Nanobody design against a stress-response A/B barrel protein

The target is a stress-response A/B barrel domain-containing protein from an Actinomycetota bacterium.

Target sequence: MLEHVVLFRLPPGQLAGLDGFISALKQFLGECGDIVESRVVGDLGLRAANDRAYHVMAVIRFEDAASFLDYVGSEAHQTFLRDVIRARNVALAGIQVPSKTLEC

Starting nanobody, numbered sequentially along the chain: QVQLVESGGGLVQAGGSLRLSCAASGSSISDYIPGWYRQAPGKQRELVAAILYNGGLVYADSVKGRFTISRDNAKNTVYLQMNSLKPGDTAVYYCNLLLTTGDYSPRYWGQGTQVTVSS

Modelled complex:
């Protein structure tokens, strides 16, 4: 089991489109066959905003690395990157980690 | 323009070995996740093996311990050593290069090479 964690930041002046972006992201994830489960949540606004703040987090769980590679290379994923991420200049940062987290 | 040409397929008896090669042109394989996929008649294409950016190796459970993926960046070539072949390994094998960036993930396929394992 692994988790793909992604943060998304909409460009300045496009935050009115945040709900539409979240809906497009959820629709895209619902079309993917390789995902065990996913969670999409908005930022709580607990810290002052700046031009580096992220607005949305997705946590996407995969069975294994092979499933993640199929997801990343899928036509649905490439279409989402082109038509939503690149077309709207959405910034993103991502990491792939084991599902088991380190204890504090 | 990235082009991939597979070779080394053929007919082999169960328990035998084959080595597949994939020559890449138009880009360096060192920029990609190279992999081998296979598709048997009436089945979906499945990942067999891949080399991750950190050098980690991924194998399908059905081939672990029997198949070895490798690459030679100087020859721009990816290999699949297939040992202890079984009739269930019969498929068309495809070479693949996947670039994974955060906002761009192009994927390139070869034409495929047939592997047939007779009992």
């Amino acid at each position: 089991m692994l988790e793909h964690v992604v943060l998304f930041r909409l460009p300045p002046g496009q935050l009115a489109g945040l709900d539409g972006f979240i809906s497009a992201l959820k629709q895209f994830l619902g079309e993917c066959g390789d995902i065990v489960e996913s969670r999409v949540v908005g930022d709580l606004g607990l810290r002052a905003a700046n031009d580096r703040a992220y607005h949305v987090m997705a946590v996407i769980r995969f069975e294994d690395a092979a499933s993640f590679l199929d997801y990343v290379g899928s036509e649905a994923h490439q279409t989402f990157l082109r038509d939503v991420i690149r077309a709207r200049n959405v910034a993103l940062a991502g990491i792939q980690v084991p599902s088991k987290t380190l204890e504090c | 323009q990235v082009q991939l040409v597979e070779s080394g397929g053929g007919l082999v008896q169960a328990g035998g070995s084959l080595r597949l090669s994939c020559a890449a042109s138009g880009s360096s394989i060192s920029d990609y996740i190279p992999g081998w996929y296979r598709q048997a008649p009436g089945k979906q294409r499945e990942l067999v093996a891949a080399i991750l950016y950190n050098g980690g190796l991924v194998y399908a459970d059905s081939v672990k311990g029997r198949f070895t993926i490798s690459r030679d960046n100087a020859k721009n070539t990816v290999y699949l050593q297939m040992n202890s072949l079984k009739p269930g390994d019969t498929a068309v094998y495809y070479c693949n290069l996947l670039l994974t960036t955060g906002d761009y993930s192009p994927r390139y396929w070869g034409q495929g090479t047939q592997v047939t394992v007779s009992s």

All structures and binding changes described here come from computer prediction, not laboratory measurement.

The first step changes Gly102 to Gln in the binder's CDR3 loop, where the glycine only grazes the target's Leu81 and Leu92. Computed binding goes down, and the complex has no reliable pose. A long polar side chain may be a poor match for these leucines. The starting sequence remains the working design.

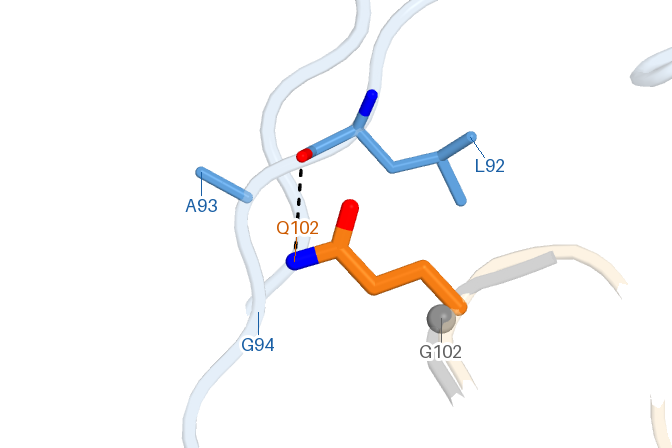
Gly102 to Gln near the target's Leu92, Ala93 and Gly94, with the old side chain gray, the new one orange and target residues blue. Here and below, any dashes link polar atoms that lie close in one sampled model; the text counts only contacts that most of the models share.

Next come Tyr104 to Met and Ser105 to Lys, both in CDR3. The tyrosine brushes the target's Leu81 and Arg86, and the serine's backbone hydrogen-bonds to the target's Gln78. Predicted binding is essentially unchanged. The methionine rests on the target's Arg82 while the lysine finds no lasting partner, so a gain and a loss may cancel. Neither is kept.

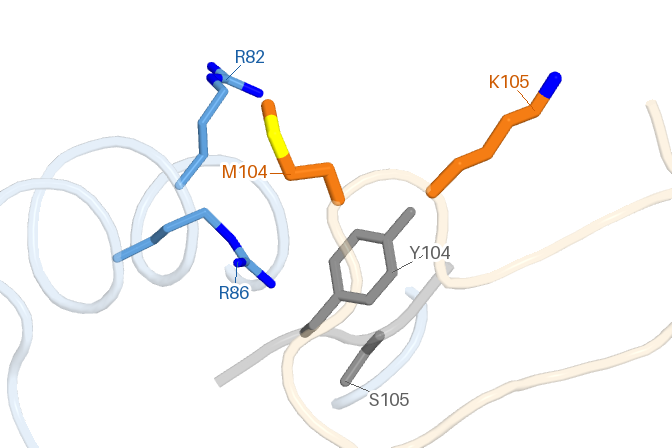
Tyr104 to Met and Ser105 to Lys with the target's Arg82 and Arg86, the old binder overlaid on the new pose.

The third step pairs Asp103 to Leu with Arg107 to His in CDR3. The aspartate lies loosely against the target's Leu81, Ile85 and Arg86, while the arginine hydrogen-bonds to the backbone of the target's Leu69 and packs against its Gly73. The pair comes out behind in the prediction and is dropped. No dependable pose emerges. Histidine may be too short to replace the arginine's bond, though this step cannot separate the two substitutions.

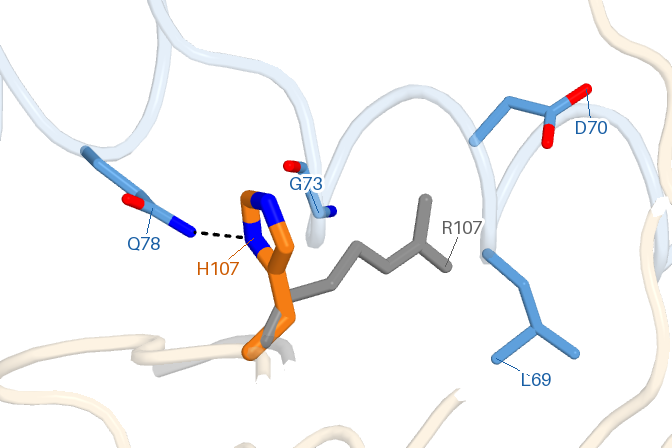
Arg107 to His beside the target's Leu69, Asp70, Gly73 and Gln78.

Leu52 to Pro in CDR2 is then combined with Gly102 to Arg. The leucine makes glancing contact with the target's Leu69, as the glycine does with its Leu81 and Leu92. The predicted effect is negative, and the binder's placement becomes uncertain. Proline could distort CDR2, or a charge could be unwelcome beside the target's leucines. Both are discarded.

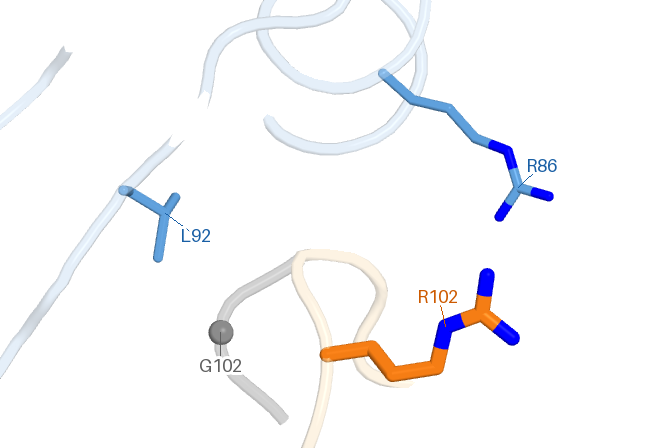
Gly102 to Arg near the target's Arg86 and Leu92.

The fifth step makes Thr100 to Val and Tyr104 to Trp in CDR3. The threonine packs against the target's Val72, and the tyrosine skims its Leu81 and Arg86. The variant comes out level in the prediction. Valine, similar in shape to threonine, keeps the same contact, which suggests the hydroxyl is dispensable. Tryptophan leans on the target's Arg86 without evident benefit, and the working design stays as it is.

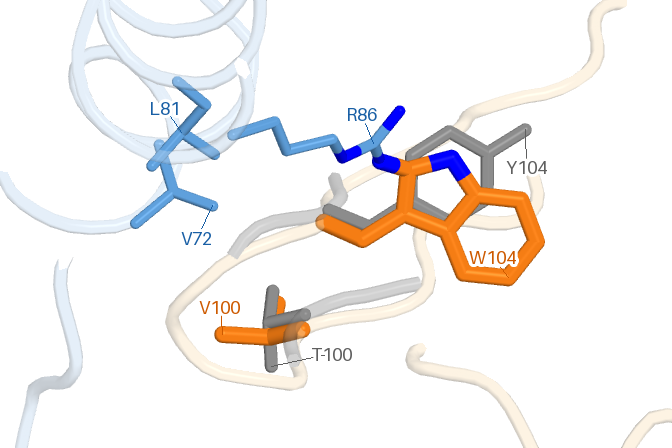
Thr100 to Val and Tyr104 to Trp with the target's Val72, Leu81 and Arg86.

Asp103 to Tyr follows, replacing the residue that only just reaches the target's Leu81, Ile85 and Arg86. Computed binding goes up sharply. The tyrosine packs against the target's helix residue Ile85 and strand residues Ala91 and Leu92. Its backbone hydrogen-bonds to the target's Arg86, and its hydroxyl to the backbone of Leu92. The binder's Ser105 also gains packing and a hydrogen bond to the backbone of the target's Val72. The ring probably fills a nonpolar space between helix and strand that aspartate could not, steadying the loop. This becomes the working design.

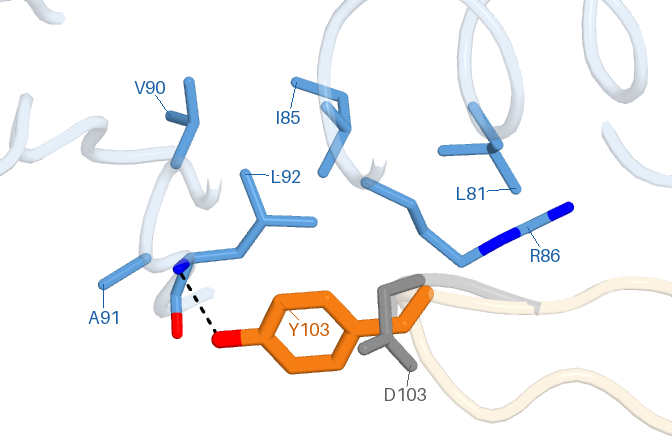
Asp103 to Tyr among the target's Leu81, Ile85, Arg86, Val90, Ala91 and Leu92.

With that tyrosine in place, Arg107 to His is tested alone, removing the side chain that bonds to the backbone of the target's Leu69 and lies over its Gly73. The predicted effect is strongly negative, with no trustworthy pose. A short, rigid ring probably cannot reach the helix backbone as a flexible hydrogen-bond donor can. Arginine is retained.

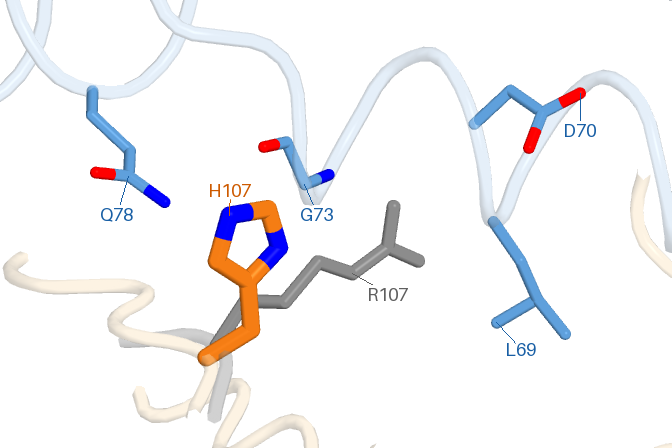
Arg107 to His with the target's Leu69, Asp70, Gly73 and Gln78.

The eighth step is Gly102 to Ser, at the residue that grazes the target's Leu81 and Leu92. Computed binding goes down. Serine packs against the target's Leu92 and the binder's Val58 picks up the target's Ala66, but the binder's Tyr104 loses the packing it has on the target's Arg86 in the working design. A small polar group may bury too little to make up for lost glycine flexibility. It is not carried forward.

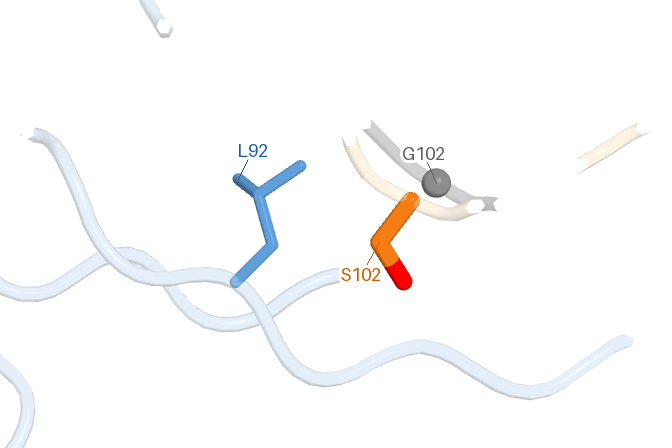
Gly102 to Ser next to the target's Leu92.

Ser105 to Arg replaces a residue that packs on the target's Val72, bonds to that valine's backbone, and uses its own backbone to bond to the target's Gln78. The variant comes out behind in the prediction. Arginine keeps the Gln78 bond but trades Val72 for the target's His77 and Leu81, and the binder's Arg107 gains a salt bridge to the target's Asp70. The binder's Tyr103 now packs on the target's Arg86, losing both hydrogen bonds and its contact with the target's Ala91. The bulkier residue appears to unseat the tyrosine, so serine stays.

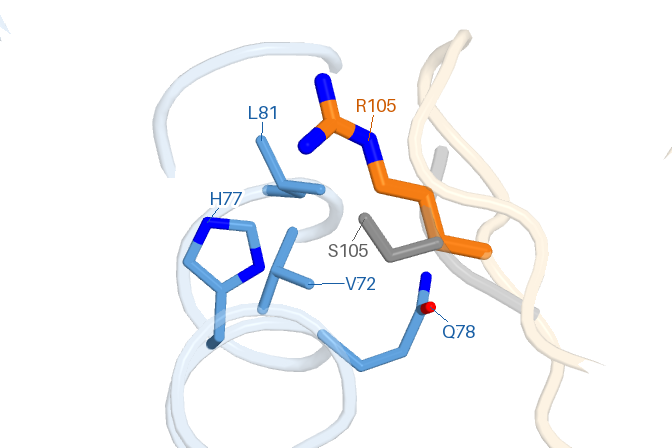
Ser105 to Arg with the target's Val72, His77, Gln78 and Leu81.

The tenth step, Leu98 to Ile, alters a CDR3 residue resting on the target's Val72. The predicted effect is negative. Isoleucine holds that contact, but the binder's Ser105 stops packing on the same valine and its Arg107 loses the bond to the target's Leu69. Branching closer to the backbone may nudge the loop out of position. Leucine is kept.

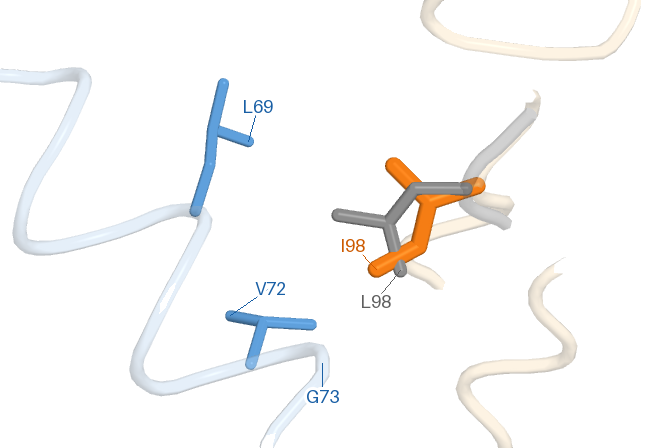
Leu98 to Ile near the target's Leu69, Val72 and Gly73.

Thr100 to Lys and Arg107 to Lys are made together. The threonine sits on the target's Val72, and the arginine engages its Leu69 backbone and Gly73. Computed binding goes down steeply, and no convincing pose remains. A charge against valine is one plausible cause and the loss of the arginine's bonding geometry another. The pair is rejected.

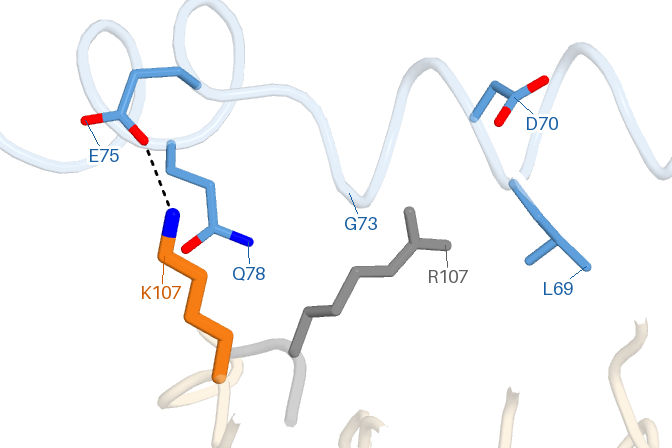
Arg107 to Lys with the target's Leu69, Asp70, Gly73, Glu75 and Gln78.

The twelfth step combines Tyr103 to Arg with Ser105 to Asn. The tyrosine spans the target's Ile85, Arg86, Ala91 and Leu92, while the serine holds its Val72 and Gln78. This variant comes out behind in the prediction and is set aside. Arginine keeps much of the packing and hydrogen-bonds to the target's Asn89 and the backbones of Ile85 and Val90, but not Leu92. Asparagine moves from the target's Val72 to its Leu81. The binder's Leu98 also leaves that valine, and its Arg107 loses the bond to the target's Leu69. The new polar contacts apparently do not repay the looser hold on the helix.

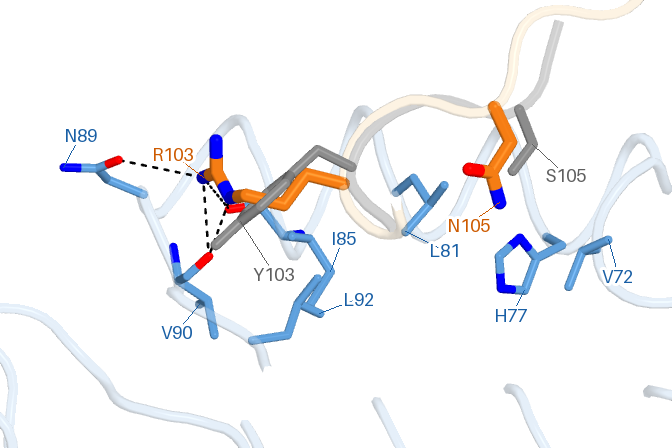
Tyr103 to Arg and Ser105 to Asn with the target's Val72, His77, Leu81, Ile85, Asn89, Val90 and Leu92.

Ala50 to Ile in CDR2 is paired with Leu98 to Val. The alanine lightly touches the target's Leu69, and the leucine packs on its Val72. The predicted effect is heavily negative, leaving the pose unresolved. Valine branches near the backbone like the isoleucine tried at 98, though crowding at the binder's position 50 could equally be responsible. Neither is adopted.

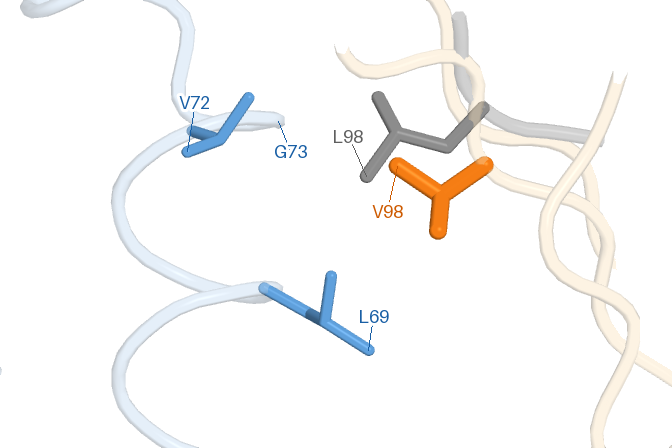
Leu98 to Val beside the target's Leu69, Val72 and Gly73.

Tyr103 to Phe removes only the hydroxyl from the residue that packs on the target's Ile85, Ala91 and Leu92 and bonds to its Arg86 and Leu92. The variant comes out far behind in the prediction, without a reliable pose. A ring alone is evidently insufficient, and the hydroxyl's bond to the target's strand backbone probably fixes it in place. Tyrosine stays.

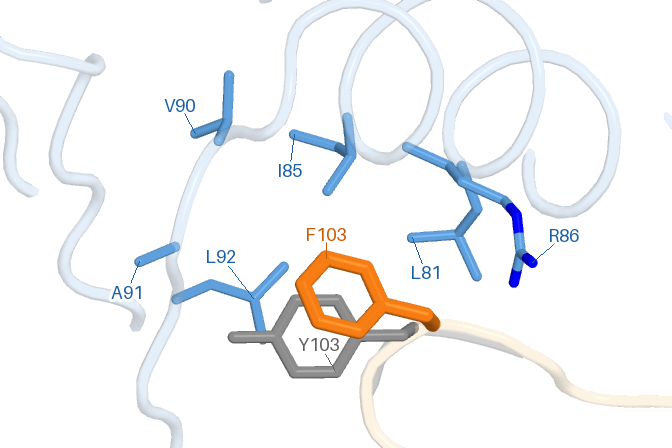
Tyr103 to Phe among the target's Leu81, Ile85, Arg86, Val90, Ala91 and Leu92.

The fifteenth step is Gly102 to Leu, again at the glycine that skims the target's Leu81 and Leu92. Computed binding goes up. Leucine lies across the target's Leu92, Ala93 and Gly94, and the binder's Leu98 gains contact with the target's Gly73. Small strand residues likely leave an open nonpolar patch, which leucine covers better than the polar side chains tried. It joins the working design.

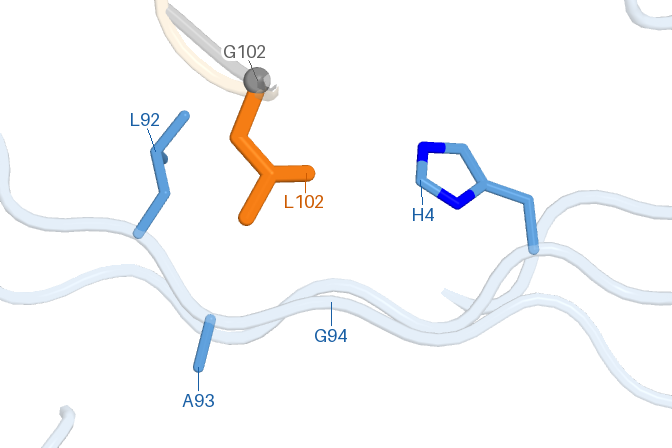
Gly102 to Leu with the target's His4, Leu92, Ala93 and Gly94.

Leu102 to His then swaps the residue covering the target's Leu92, Ala93 and Gly94. The predicted effect is negative. Histidine keeps two of those contacts but misses Ala93, and the binder's Ser105 loses its bond to the target's Val72. A flat, polar ring seems to fit the patch less well, and leucine remains.

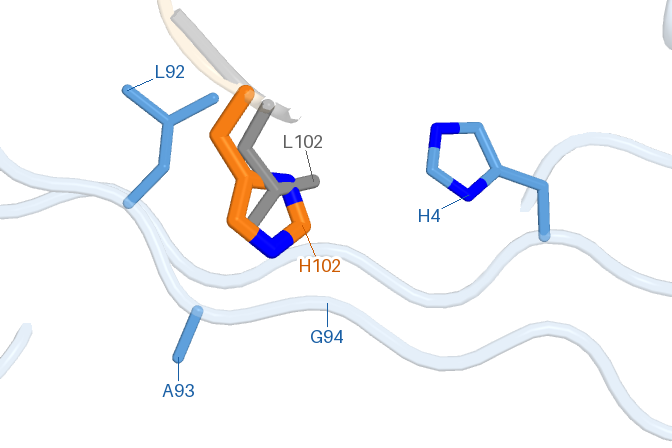
Leu102 to His with the target's His4, Leu92, Ala93 and Gly94.

Leu52 to Pro is now made alone, where CDR2 brushes the target's Leu69. Computed binding goes down. Proline touches that residue just as lightly, but the binder's Leu98 and Ser105 lose packing on the target's Gly73 and Val72, respectively. The cost may be indirect, through a change in loop shape. The substitution is dropped.

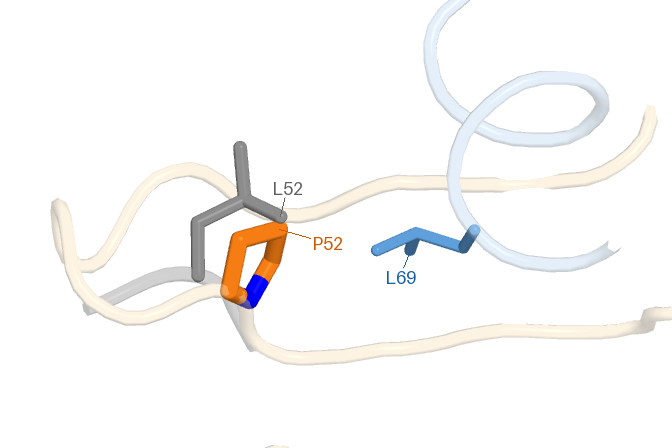
Leu52 to Pro near the target's Leu69.

The eighteenth step makes Leu102 to Ser and Tyr103 to Lys, replacing the neighbors that together cover the target's Ile85, Arg86 and strand residues Ala91 to Gly94. The pair comes out behind in the prediction. Serine only grazes the target's Leu81 and Leu92. Lysine packs on the target's Ile85, Arg86 and Leu92 and bonds to its Arg86, Asn89 and Val90, but lacks the bond to Leu92. Reduced coverage of the strand is the likely cost, and neither is kept.

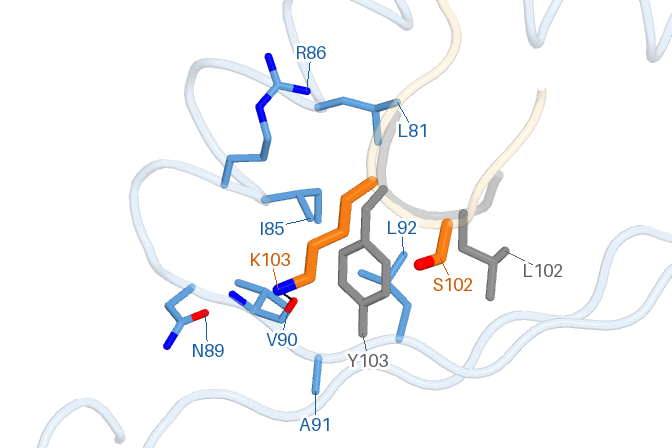
Leu102 to Ser and Tyr103 to Lys with the target's Leu81, Ile85, Arg86, Asn89, Val90, Ala91 and Leu92.

Pro106 to Arg and Arg107 to Gln are made together in CDR3. The proline hardly touches the target's Gln78, while the arginine bonds to its Leu69 backbone and packs on its Gly73. The predicted effect is strongly positive. The new arginine is as peripheral as the proline, and glutamine both packs on the target's Gly73 and bonds to its backbone. The binder's Ile33, Leu98 and Tyr104 lose packing on the target's Leu69, Gly73 and Arg86, respectively, so the contacts do not readily explain the gain. Glutamine may suit the helix better, or removing proline may relax the loop, but neither is tested alone. Both are carried forward.

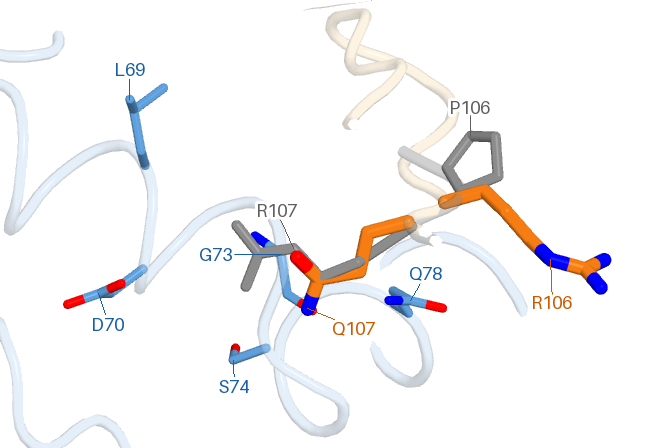
Pro106 to Arg and Arg107 to Gln with the target's Leu69, Asp70, Gly73, Ser74 and Gln78.

The best design overall carries Gly102 to Leu, Asp103 to Tyr, Pro106 to Arg and Arg107 to Gln. It has a confidently modelled interface and comes out far ahead of the start in the prediction.

Final sequence: QVQLVESGGGLVQAGGSLRLSCAASGSSISDYIPGWYRQAPGKQRELVAAILYNGGLVYADSVKGRFTISRDNAKNTVYLQMNSLKPGDTAVYYCNLLLTTLYYSRQYWGQGTQVTVSS

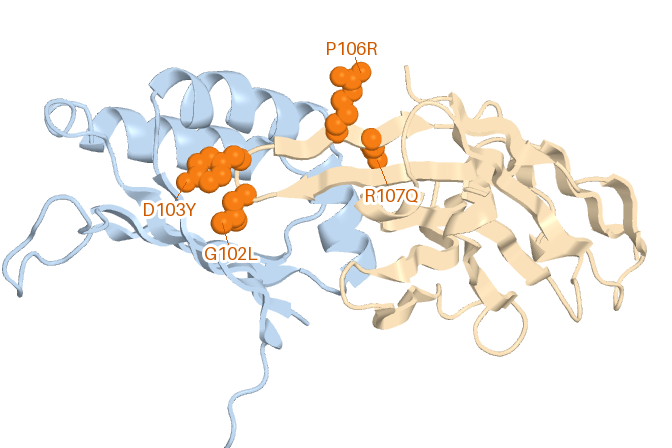
The whole final complex, with the target pale blue, the binder pale orange and side chains that differ from the start as orange spheres.

Against this target, the predictions favor a CDR3 that holds both the helical surface and the adjoining strand. Binder position 103 wants tyrosine, with its ring between the target's Ile85 and Leu92 and its hydroxyl on the strand backbone. Position 102 wants a nonpolar side chain such as leucine over the target's Leu92 to Gly94. Around the target's Val72, the favored binder residues are leucine at 98, a compact threonine or valine at 100 and a small serine at 105. Position 107 favors a flexible hydrogen-bond donor that reaches the helix backbone, with glutamine beside arginine at 106 the best combination tried. The binder's Leu47, Leu52 and Val58 add nonpolar support on the target's Ala66, Leu69 and Ala65, respectively, while position 104 appears more tolerant.

The predictions argue against polar residues at binder position 102, phenylalanine at 103, arginine at 105, histidine at 107, proline at 52 and branching near the backbone at 98. They also warn against judging by added contacts, since several variants gain new ones yet lose computed binding as the existing ones shift.